# Fitting a minibinder to a Bilophila HxlR-type protein

A lone phenylalanine sits among arginines and a proline-rich loop at this site on the target, an HTH hxlR-type domain-containing protein from Bilophila.

Target sequence: MKQIKPQYNCSLELAMELVGGKWKLVLLWHLLSGTKRFSEIKRKLGDITQKMLTLQLRELEAAGLLTRTVYPVIPPHVEYSLTERGIELAPVLRGLCAWSGKYAVEKGITLAPLPPSRDGKDLPGAAESFPEA

Starting minibinder, 89 residues: SSEAEANAEVVEILEAFGFDELLEEIDDLYVMVSAVSDDVEYMLEQGEISRRVFEKMMSVIAKAWKAAEGDQELYVEKLNEHLEELRNQ

Modelled complex:
């Protein structure tokens, strides 16, 4: 498991330690639409392995960006939700999606179909099944 | 026959999860059990299994959970025992 150092050369290097890699930002993006179970997250991410997803979730929890909730039912029920700190990433994620979306249009790159947006208005807590900048 | 068909379906689906592999991939018993039950609930929602099969599967999962008392390897052992019982019915 990656440890966060007491010093970094710049804030972007810290950001890469916290949310870098193939899966973390997309995982966080999907959690903006609400609480999800492990298998729901796995289905949203597609080809991620169970081992890799377990590692990603553990690292994001350790970074304080999501929380794991265990419900006292039988069999047990586990859910993942963004923390307040994790939710603060919403405008950052929207900005990155907007930038890459513009890049995709300019380069003729196809992105997955999305439902019609509401006049281009996306709120942090209103993210739907298909994220849109 | 209907009971035997349901039991066979339960055994087939739950064995396909590959619990020995899950033990190596997920080292948190709560997450492991929840992941299995989540997929079973999803199958019911998608119409892939009947309510009867769903209830039998959840019963097996719950019985194994109770018997394991927090021990992840014991959970898998108990689950496999219950599946074998169903296979023999």
């Amino acid at each position: 498991m990656k440890q966060i150092k007491p010093q970094y050369n710049c804030s972007l290097e810290l950001a890469m330690e916290l949310v870098g890699g193939k899966w973390k930002l997309v995982l966080l993006w999907h959690l903006l639409s609400g609480t999800k179970r492990f298998s729901e997250i796995k289905r949203k991410l597609g080809d991620i392995t169970q081992k890799m997803l377990t590692l990603q979730l553990r690292e994001l929890e350790a970074a304080g960006l999501l929380t794991r909730t265990v419900y006292p039912v039988i069999p047990p029920h586990v859910e993942y939700s963004l923390t307040e700190r994790g939710i603060e990433l919403a405008p950052v994620l929207r900005g990155l999606c907007a930038w890459s979306g513009k890049y995709a249009v300019e380069k003729g790159i196809t992105l997955a179909p999305l439902p019609p947006s509401r006049d281009g208005k996306d709120l942090p807590g209103a993210a739907e099944s298909f994220p849109e900048a | 026959s209907s009971e035997a068909e349901a039991n066979a379906e339960v055994v087939e689906i739950l064995e396909a999860f590959g619990f020995d592999e899950l033990l190596e991939e997920i080292d948190d018993l709560y997450v492991m059990v929840s992941a299995v039950s989540d997929d079973v609930e999803y199958m019911l929602e998608q119409g892939e299994i009947s309510r009867r099969v769903f209830e039998k599967m959840m019963s097996v999962i719950a019985k194994a959970w109770k018997a394991a008392e927090g021990d992840q390897e014991l959970y898998v052992e108990k689950l496999n025992e219950h599946l074998e019982e169903l296979r023999n019915q």

All structures and binding effects here come from calculation, not experiment. Each trial mutates the working design, the best binder so far, and is compared with it.

## Trial 1: tyrosine 42 to lysine

Tyr42, in binder helix 3, rests against target Arg43. What happens with lysine there?

Prediction: Predicted affinity increases greatly, and the mutation is kept. Lys42 still touches Arg43 despite their like charges, and binder Asp27 gains a backbone hydrogen bond to target Arg58. The local contacts do not explain the gain.

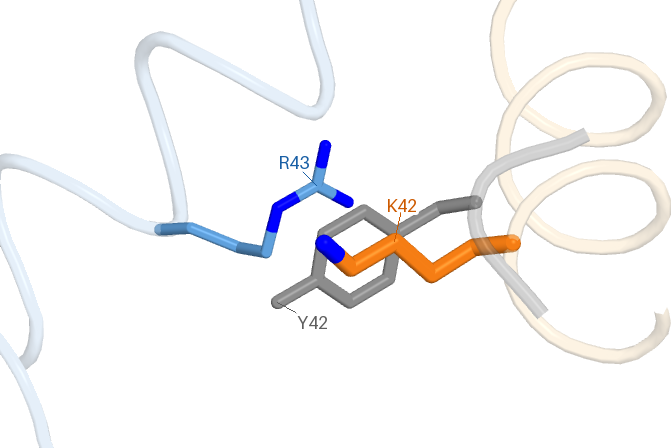
Tyrosine 42 (gray, old) to lysine (orange, new), beside target Arg43 (blue). In every panel, a dashed line is a polar contact in that particular model; the description keeps to bonds found in a majority of the models.

## Trial 2: lysine 42 to glutamate

Binder Lys42 holds a positive charge near target Arg43. What does reversing it do?

Prediction: Predicted affinity decreases sharply. No reliable bound arrangement emerges to explain why, and charge pairing alone would suggest the opposite.

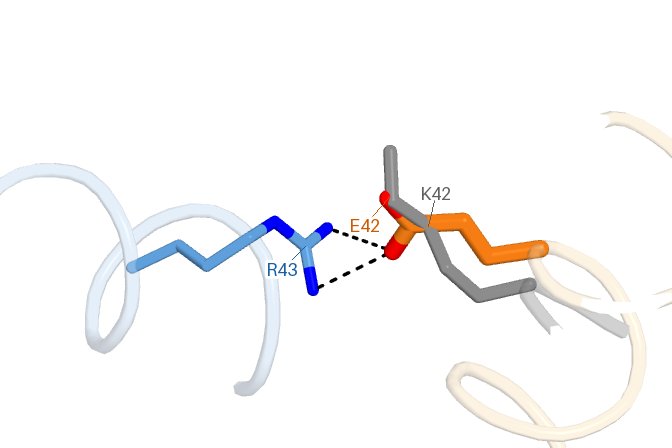
Lysine 42 to glutamate, with target Arg43.

## Trial 3: valine 31 to isoleucine

Val31, in helix 3, lies against target Phe38. How does the larger isoleucine fare?

Prediction: A large decrease in predicted affinity follows. Ile31 keeps Phe38 and reaches target Arg68, while binder Leu22 loses target Gln50. The added bulk may shift the binder.

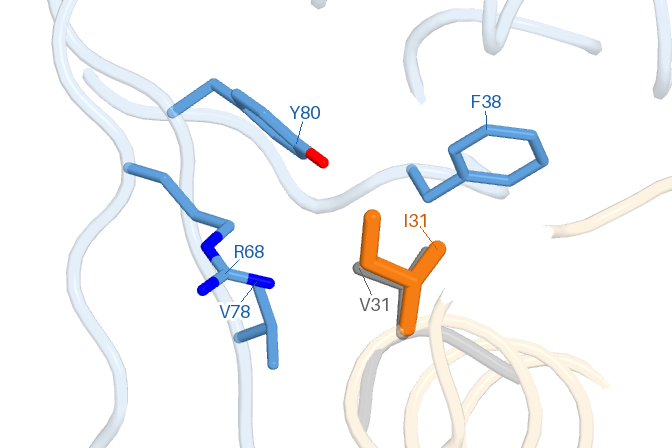
Valine 31 to isoleucine, among target Phe38, Arg68, Val78 and Tyr80.

## Trial 4: glutamate 25 to glutamine

Glu25, in helix 2, touches target Gln50 and Lys51. What if it becomes neutral glutamine?

Prediction: Predicted affinity decreases steeply, and the binder's placement becomes uncertain. Since the two side chains have similar shapes, attraction to Lys51 may matter.

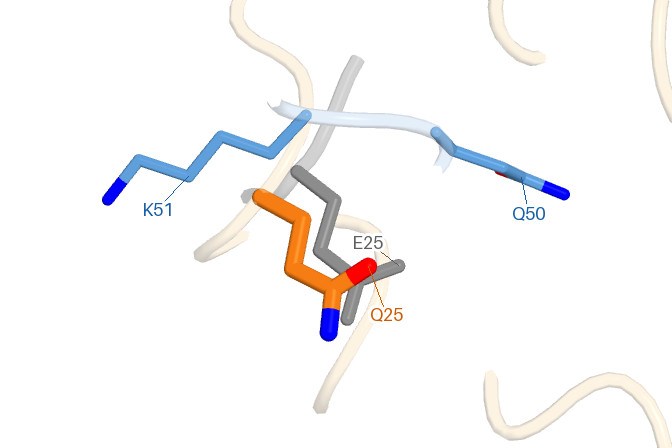
Glutamate 25 to glutamine, with target Gln50 and Lys51.

## Trial 5: leucine 22 to phenylalanine, serine 34 to isoleucine

Leu22, in helix 2, meets target Gln50. Ser34, in helix 3, touches target His77 and Val78 and hydrogen-bonds to the latter's backbone. What do two bulkier residues do?

Prediction: Together they greatly decrease predicted affinity, leaving no dependable complex. Isoleucine's side chain cannot hydrogen-bond, but either mutation could be responsible.

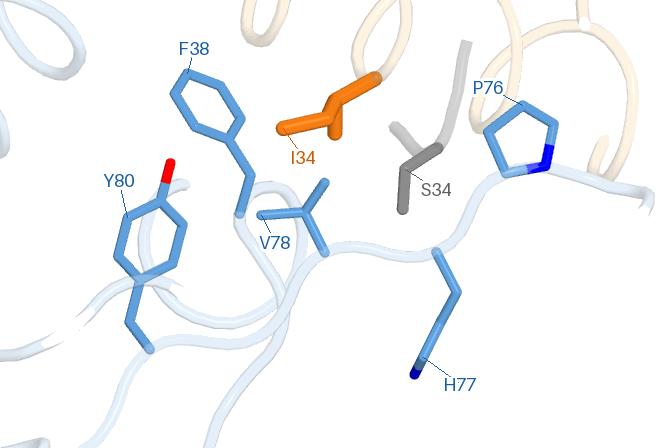
Serine 34 to isoleucine, near target Phe38, His77 and Val78.

## Trial 6: isoleucine 26 to asparagine

Ile26, in helix 2, leans on target Phe38, and its backbone hydrogen-bonds to target Arg58. How does polar asparagine compare?

Prediction: Predicted affinity decreases heavily, with no convincing bound position. The Phe38 ring probably needs a nonpolar partner here.

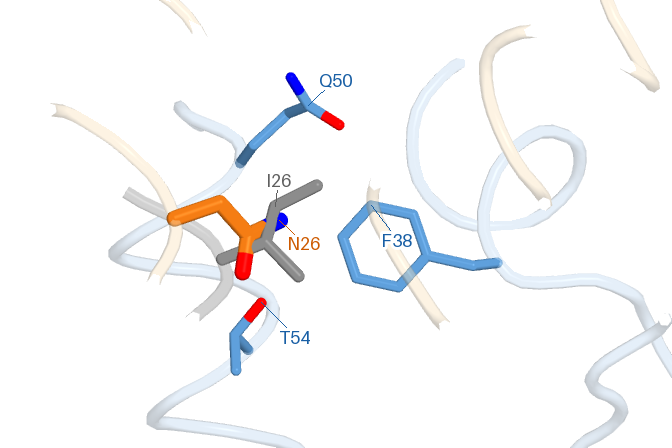
Isoleucine 26 to asparagine, with target Phe38, Gln50 and Thr54.

## Trial 7: serine 34 to aspartate

Binder Ser34 sits against target His77 and Val78, bonded to the Val78 backbone. What does a negative charge change?

Prediction: Predicted affinity increases, and Asp34 joins the working design. It retains those contacts and adds a salt bridge to target Arg37, the likely source of the gain. Binder Asp38 also acquires a hydrogen bond to the backbone of target Glu40.

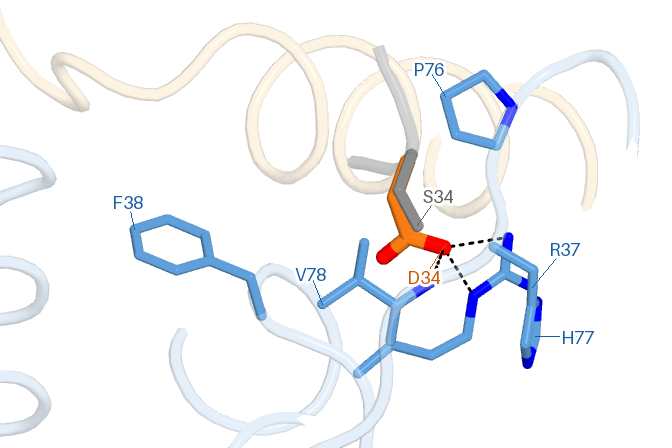
Serine 34 to aspartate, near target Arg37, His77 and Val78.

## Trial 8: aspartate 38 to asparagine, lysine 42 to tyrosine

In helix 3, Asp38 touches target Arg37 and Ser39, forms salt bridges with Arg37 and Arg43, and bonds to the Glu40 backbone. Binder Lys42 adjoins Arg43. What if both lose their charges?

Prediction: The pair increases predicted affinity, and both carry forward. Asn38 trades the salt bridges for a hydrogen bond to Arg43, keeping its other contacts, while Tyr42 lies against Arg43. Relieved repulsion may help, but lysine beat tyrosine earlier, and neither mutation can take sole credit.

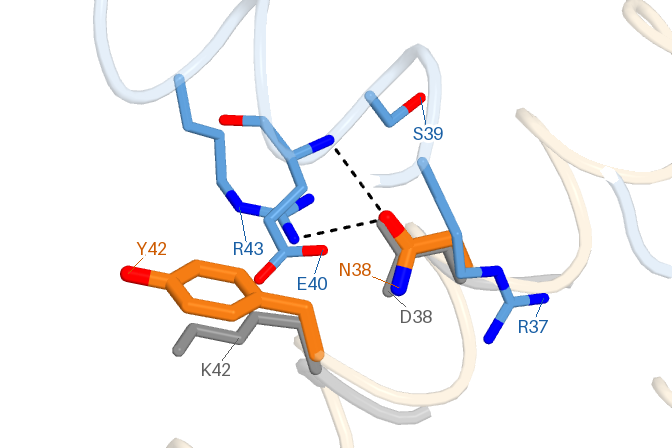
Aspartate 38 to asparagine and lysine 42 to tyrosine, with target Arg37, Ser39, Glu40 and Arg43.

## Trial 9: tyrosine 30 to asparagine

Tyr30, in helix 3, covers target Val70 and Pro76. Does swapping its ring for an amide matter?

Prediction: Predicted affinity holds about level, so Tyr30 stays. Asn30 reaches the same partners, suggesting the ring is dispensable, although binder Asp27 loses its backbone bond to target Arg58.

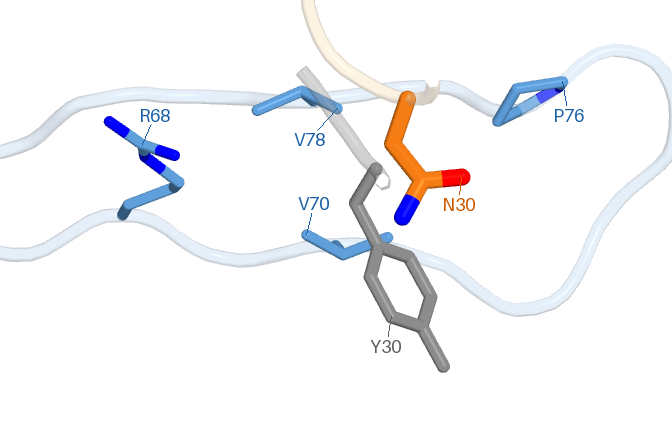
Tyrosine 30 to asparagine, near target Val70 and Pro76.

## Trial 10: aspartate 27 to leucine

Asp27, in a binder loop, holds target Arg58 by a salt bridge and a backbone hydrogen bond. What does leucine do?

Prediction: Little changes in predicted affinity, and Asp27 remains. Leu27 keeps the backbone bond and rests on Arg58, perhaps offsetting the lost salt bridge.

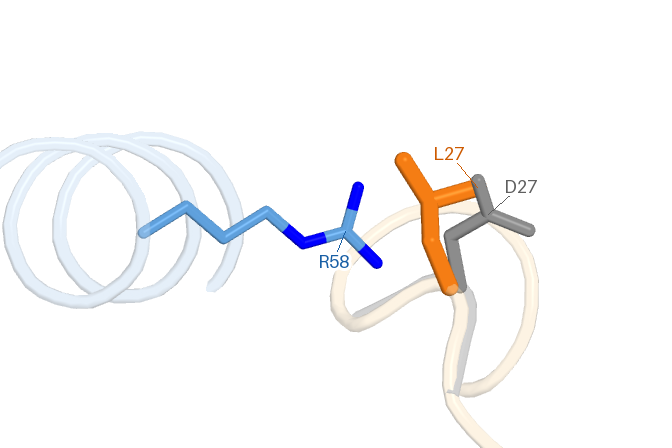
Aspartate 27 to leucine, beside target Arg58.

## Trial 11: tyrosine 42 to proline

Binder Tyr42 lies along target Arg43. How does proline fare in its place?

Prediction: Predicted affinity decreases drastically. Pro42 makes no lasting target contact, though binder Val31 now touches target Arg68. Lacking a backbone amide hydrogen, proline may also distort helix 3.

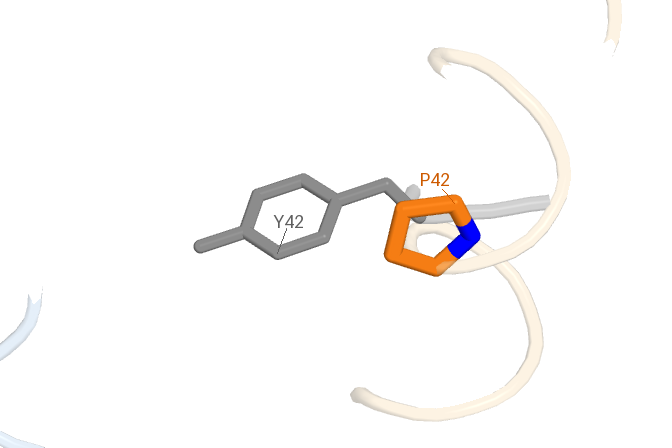
Tyrosine 42 to proline, with the old binder overlaid on the new pose.

## Trial 12: asparagine 38 to glutamine, tryptophan 65 to tyrosine

Binder Asn38 touches target Arg37 and Ser39 and bonds to Arg43 and the Glu40 backbone. Trp65, in binder helix 4, covers target Ile74 and Pro76. What follows from a longer amide and a smaller ring?

Prediction: Predicted affinity decreases. Tyr65 keeps both partners, while Gln38 touches Glu40 without bonding to its backbone. Binder Leu22 loses target Gln50, and binder Asp27 its backbone bond to target Arg58. These losses may add up, but neither mutation is isolated.

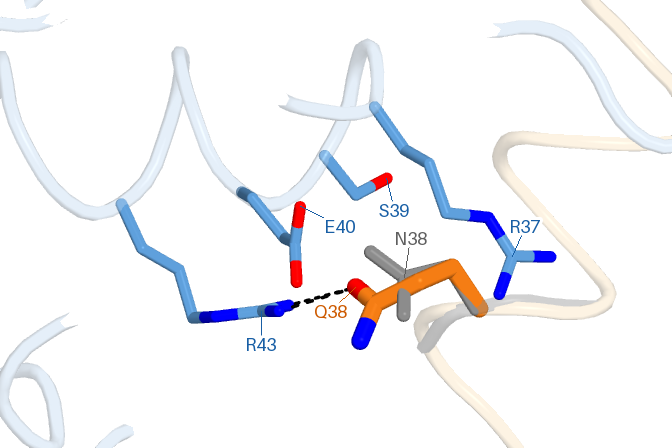
Asparagine 38 to glutamine, old binder overlaid on the new pose, with target Arg37, Ser39, Glu40 and Arg43.

## Trial 13: isoleucine 26 to aspartate

Binder Ile26 meets target Phe38 and, through its backbone, Arg58. What happens with an acid here?

Prediction: The mutation decreases predicted affinity. Asp26 finds no stable partner, and binder Leu22 and Glu25 lose their hold around target Gln50 and Lys51, although binder Met32 reaches Gln50. As with asparagine, lost nonpolar packing is the likely cause.

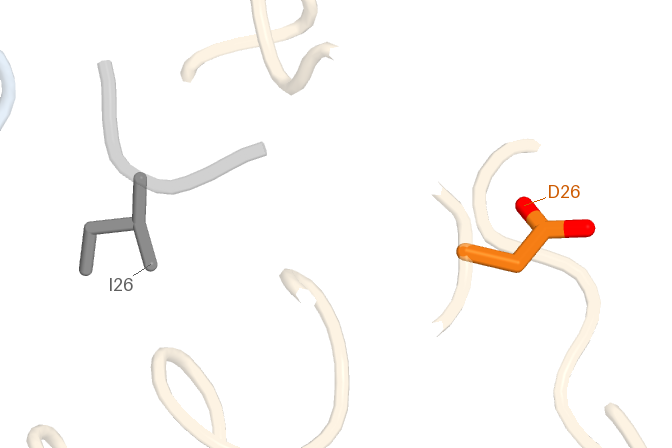
Isoleucine 26 to aspartate, with the old binder overlaid on the new pose.

## Trial 14: asparagine 38 to glutamine

Binder Asn38 contacts target Arg37, Ser39, Glu40 and Arg43. What does glutamine do alone?

Prediction: Predicted affinity is essentially unchanged, and Asn38 stays. Gln38 gives up Ser39 and the Glu40 backbone bond, but touches Arg37 and Glu40 and still bonds to Arg43, which apparently suffices.

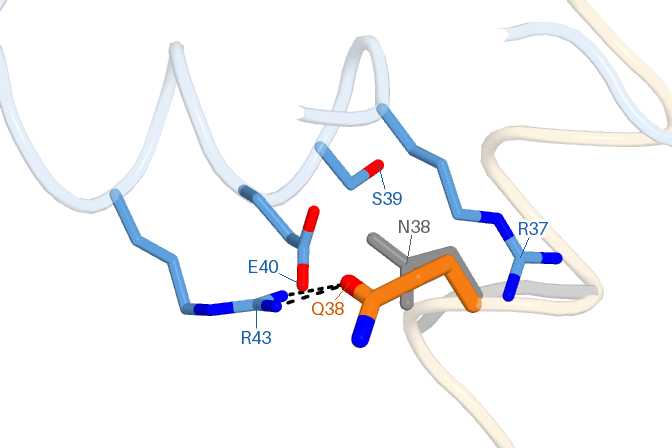
Asparagine 38 to glutamine, among target Arg37, Ser39, Glu40 and Arg43.

## Trial 15: alanine 62 to serine, tryptophan 65 to tyrosine

In helix 4, Ala62 only grazes target Ile74 and Pro75, while Trp65 rests on target Ile74 and Pro76. What if both change?

Prediction: Predicted affinity barely moves, and neither is adopted. Both positions keep their partners. Binder Val31 gains target Arg68, and the Leu22 and Asp27 losses of trial 12 recur, so those alone seem not to explain that decrease.

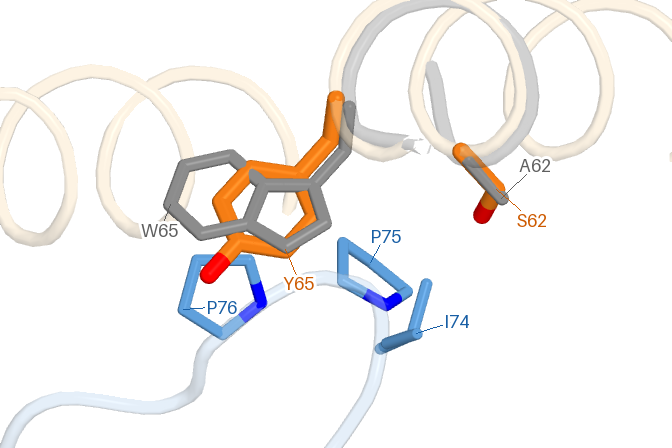
Alanine 62 to serine and tryptophan 65 to tyrosine, with target Ile74, Pro75 and Pro76.

## Trial 16: tyrosine 30 to asparagine, valine 33 to threonine

In helix 3, Tyr30 touches target Val70 and shares target Pro76 with Val33. How do two more polar residues compare?

Prediction: Predicted affinity stays about the same, as does the packing at both positions, perhaps helped by threonine's valine-like shape. The contact shifts at binder Leu22, Asp27 and Val31 match trial 15. The working design stands.

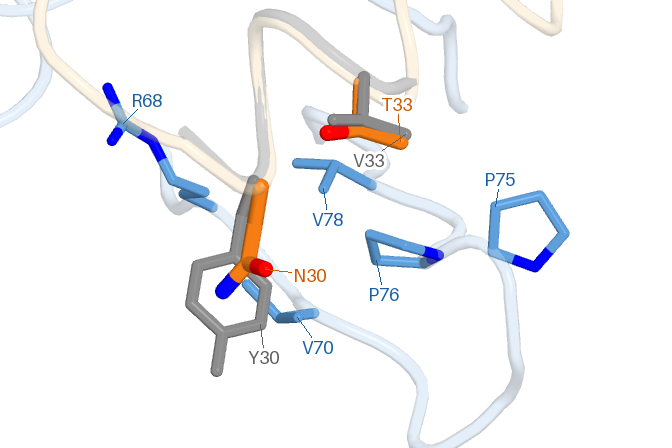
Tyrosine 30 to asparagine and valine 33 to threonine, near target Val70 and Pro76.

## Trial 17: tyrosine 42 to tryptophan

Binder Tyr42 leans on target Arg43. What does a larger ring bring?

Prediction: There is no clear change in predicted affinity, so Tyr42 remains. Trp42 keeps Arg43 and hydrogen-bonds to the backbone of target Gly125, which seems to add little.

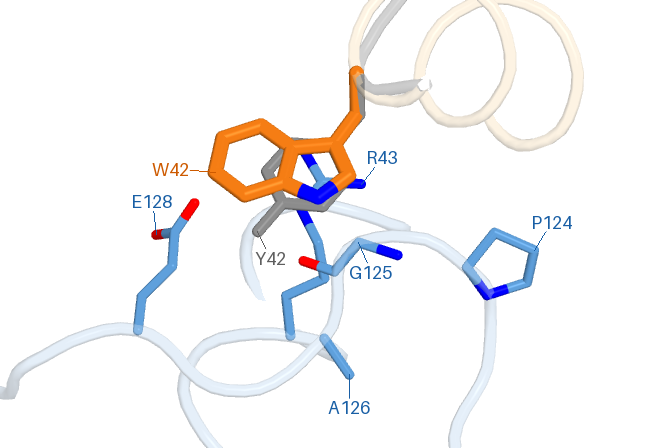
Tyrosine 42 to tryptophan, old binder overlaid on the new pose, near target Arg43 and Gly125.

## What this target wants

The best design comes from trial 8, with predicted affinity far above the start. It carries serine 34 to aspartate and aspartate 38 to asparagine, with position 42 back at tyrosine.

Final sequence: SSEAEANAEVVEILEAFGFDELLEEIDDLYVMVDAVSNDVEYMLEQGEISRRVFEKMMSVIAKAWKAAEGDQELYVEKLNEHLEELRNQ

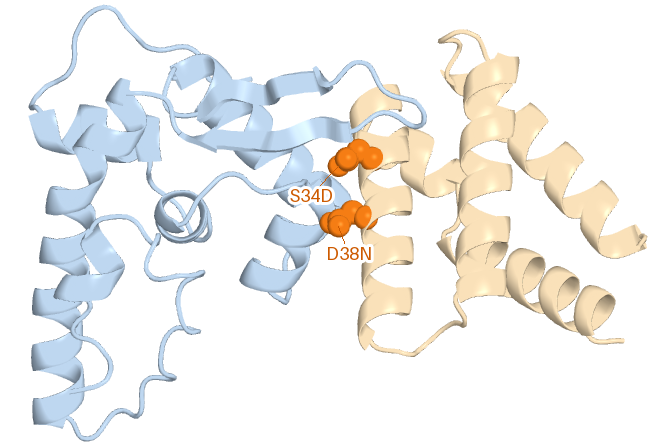
The final complex, with the target pale blue, the binder pale orange and the side chains changed from the start as orange spheres.

The predictions favor nonpolar binder residues around target Phe38: Ile26, Val31 and the untested Ala35. They favor acids at particular spots, Glu25 beside target Lys51 and Asp34 beside target Arg37. Near target Arg43, they favor an amide at binder position 38 combined with tyrosine or tryptophan at 42.

Binder positions 30, 33 and 65 cover the target's Ile74 to Pro76 loop and can accept some substitutions that preserve packing, while position 27 takes aspartate or leucine against target Arg58. The salt bridges from binder Asp28, Asp39 and Glu41 to the target's arginines remain untested.

In the binder, the predictions disfavor polar residues at 26, extra bulk at 31, glutamine at 25, and glutamate or proline at 42, along with the pairings of Phe22 with Ile34 and Gln38 with Tyr65.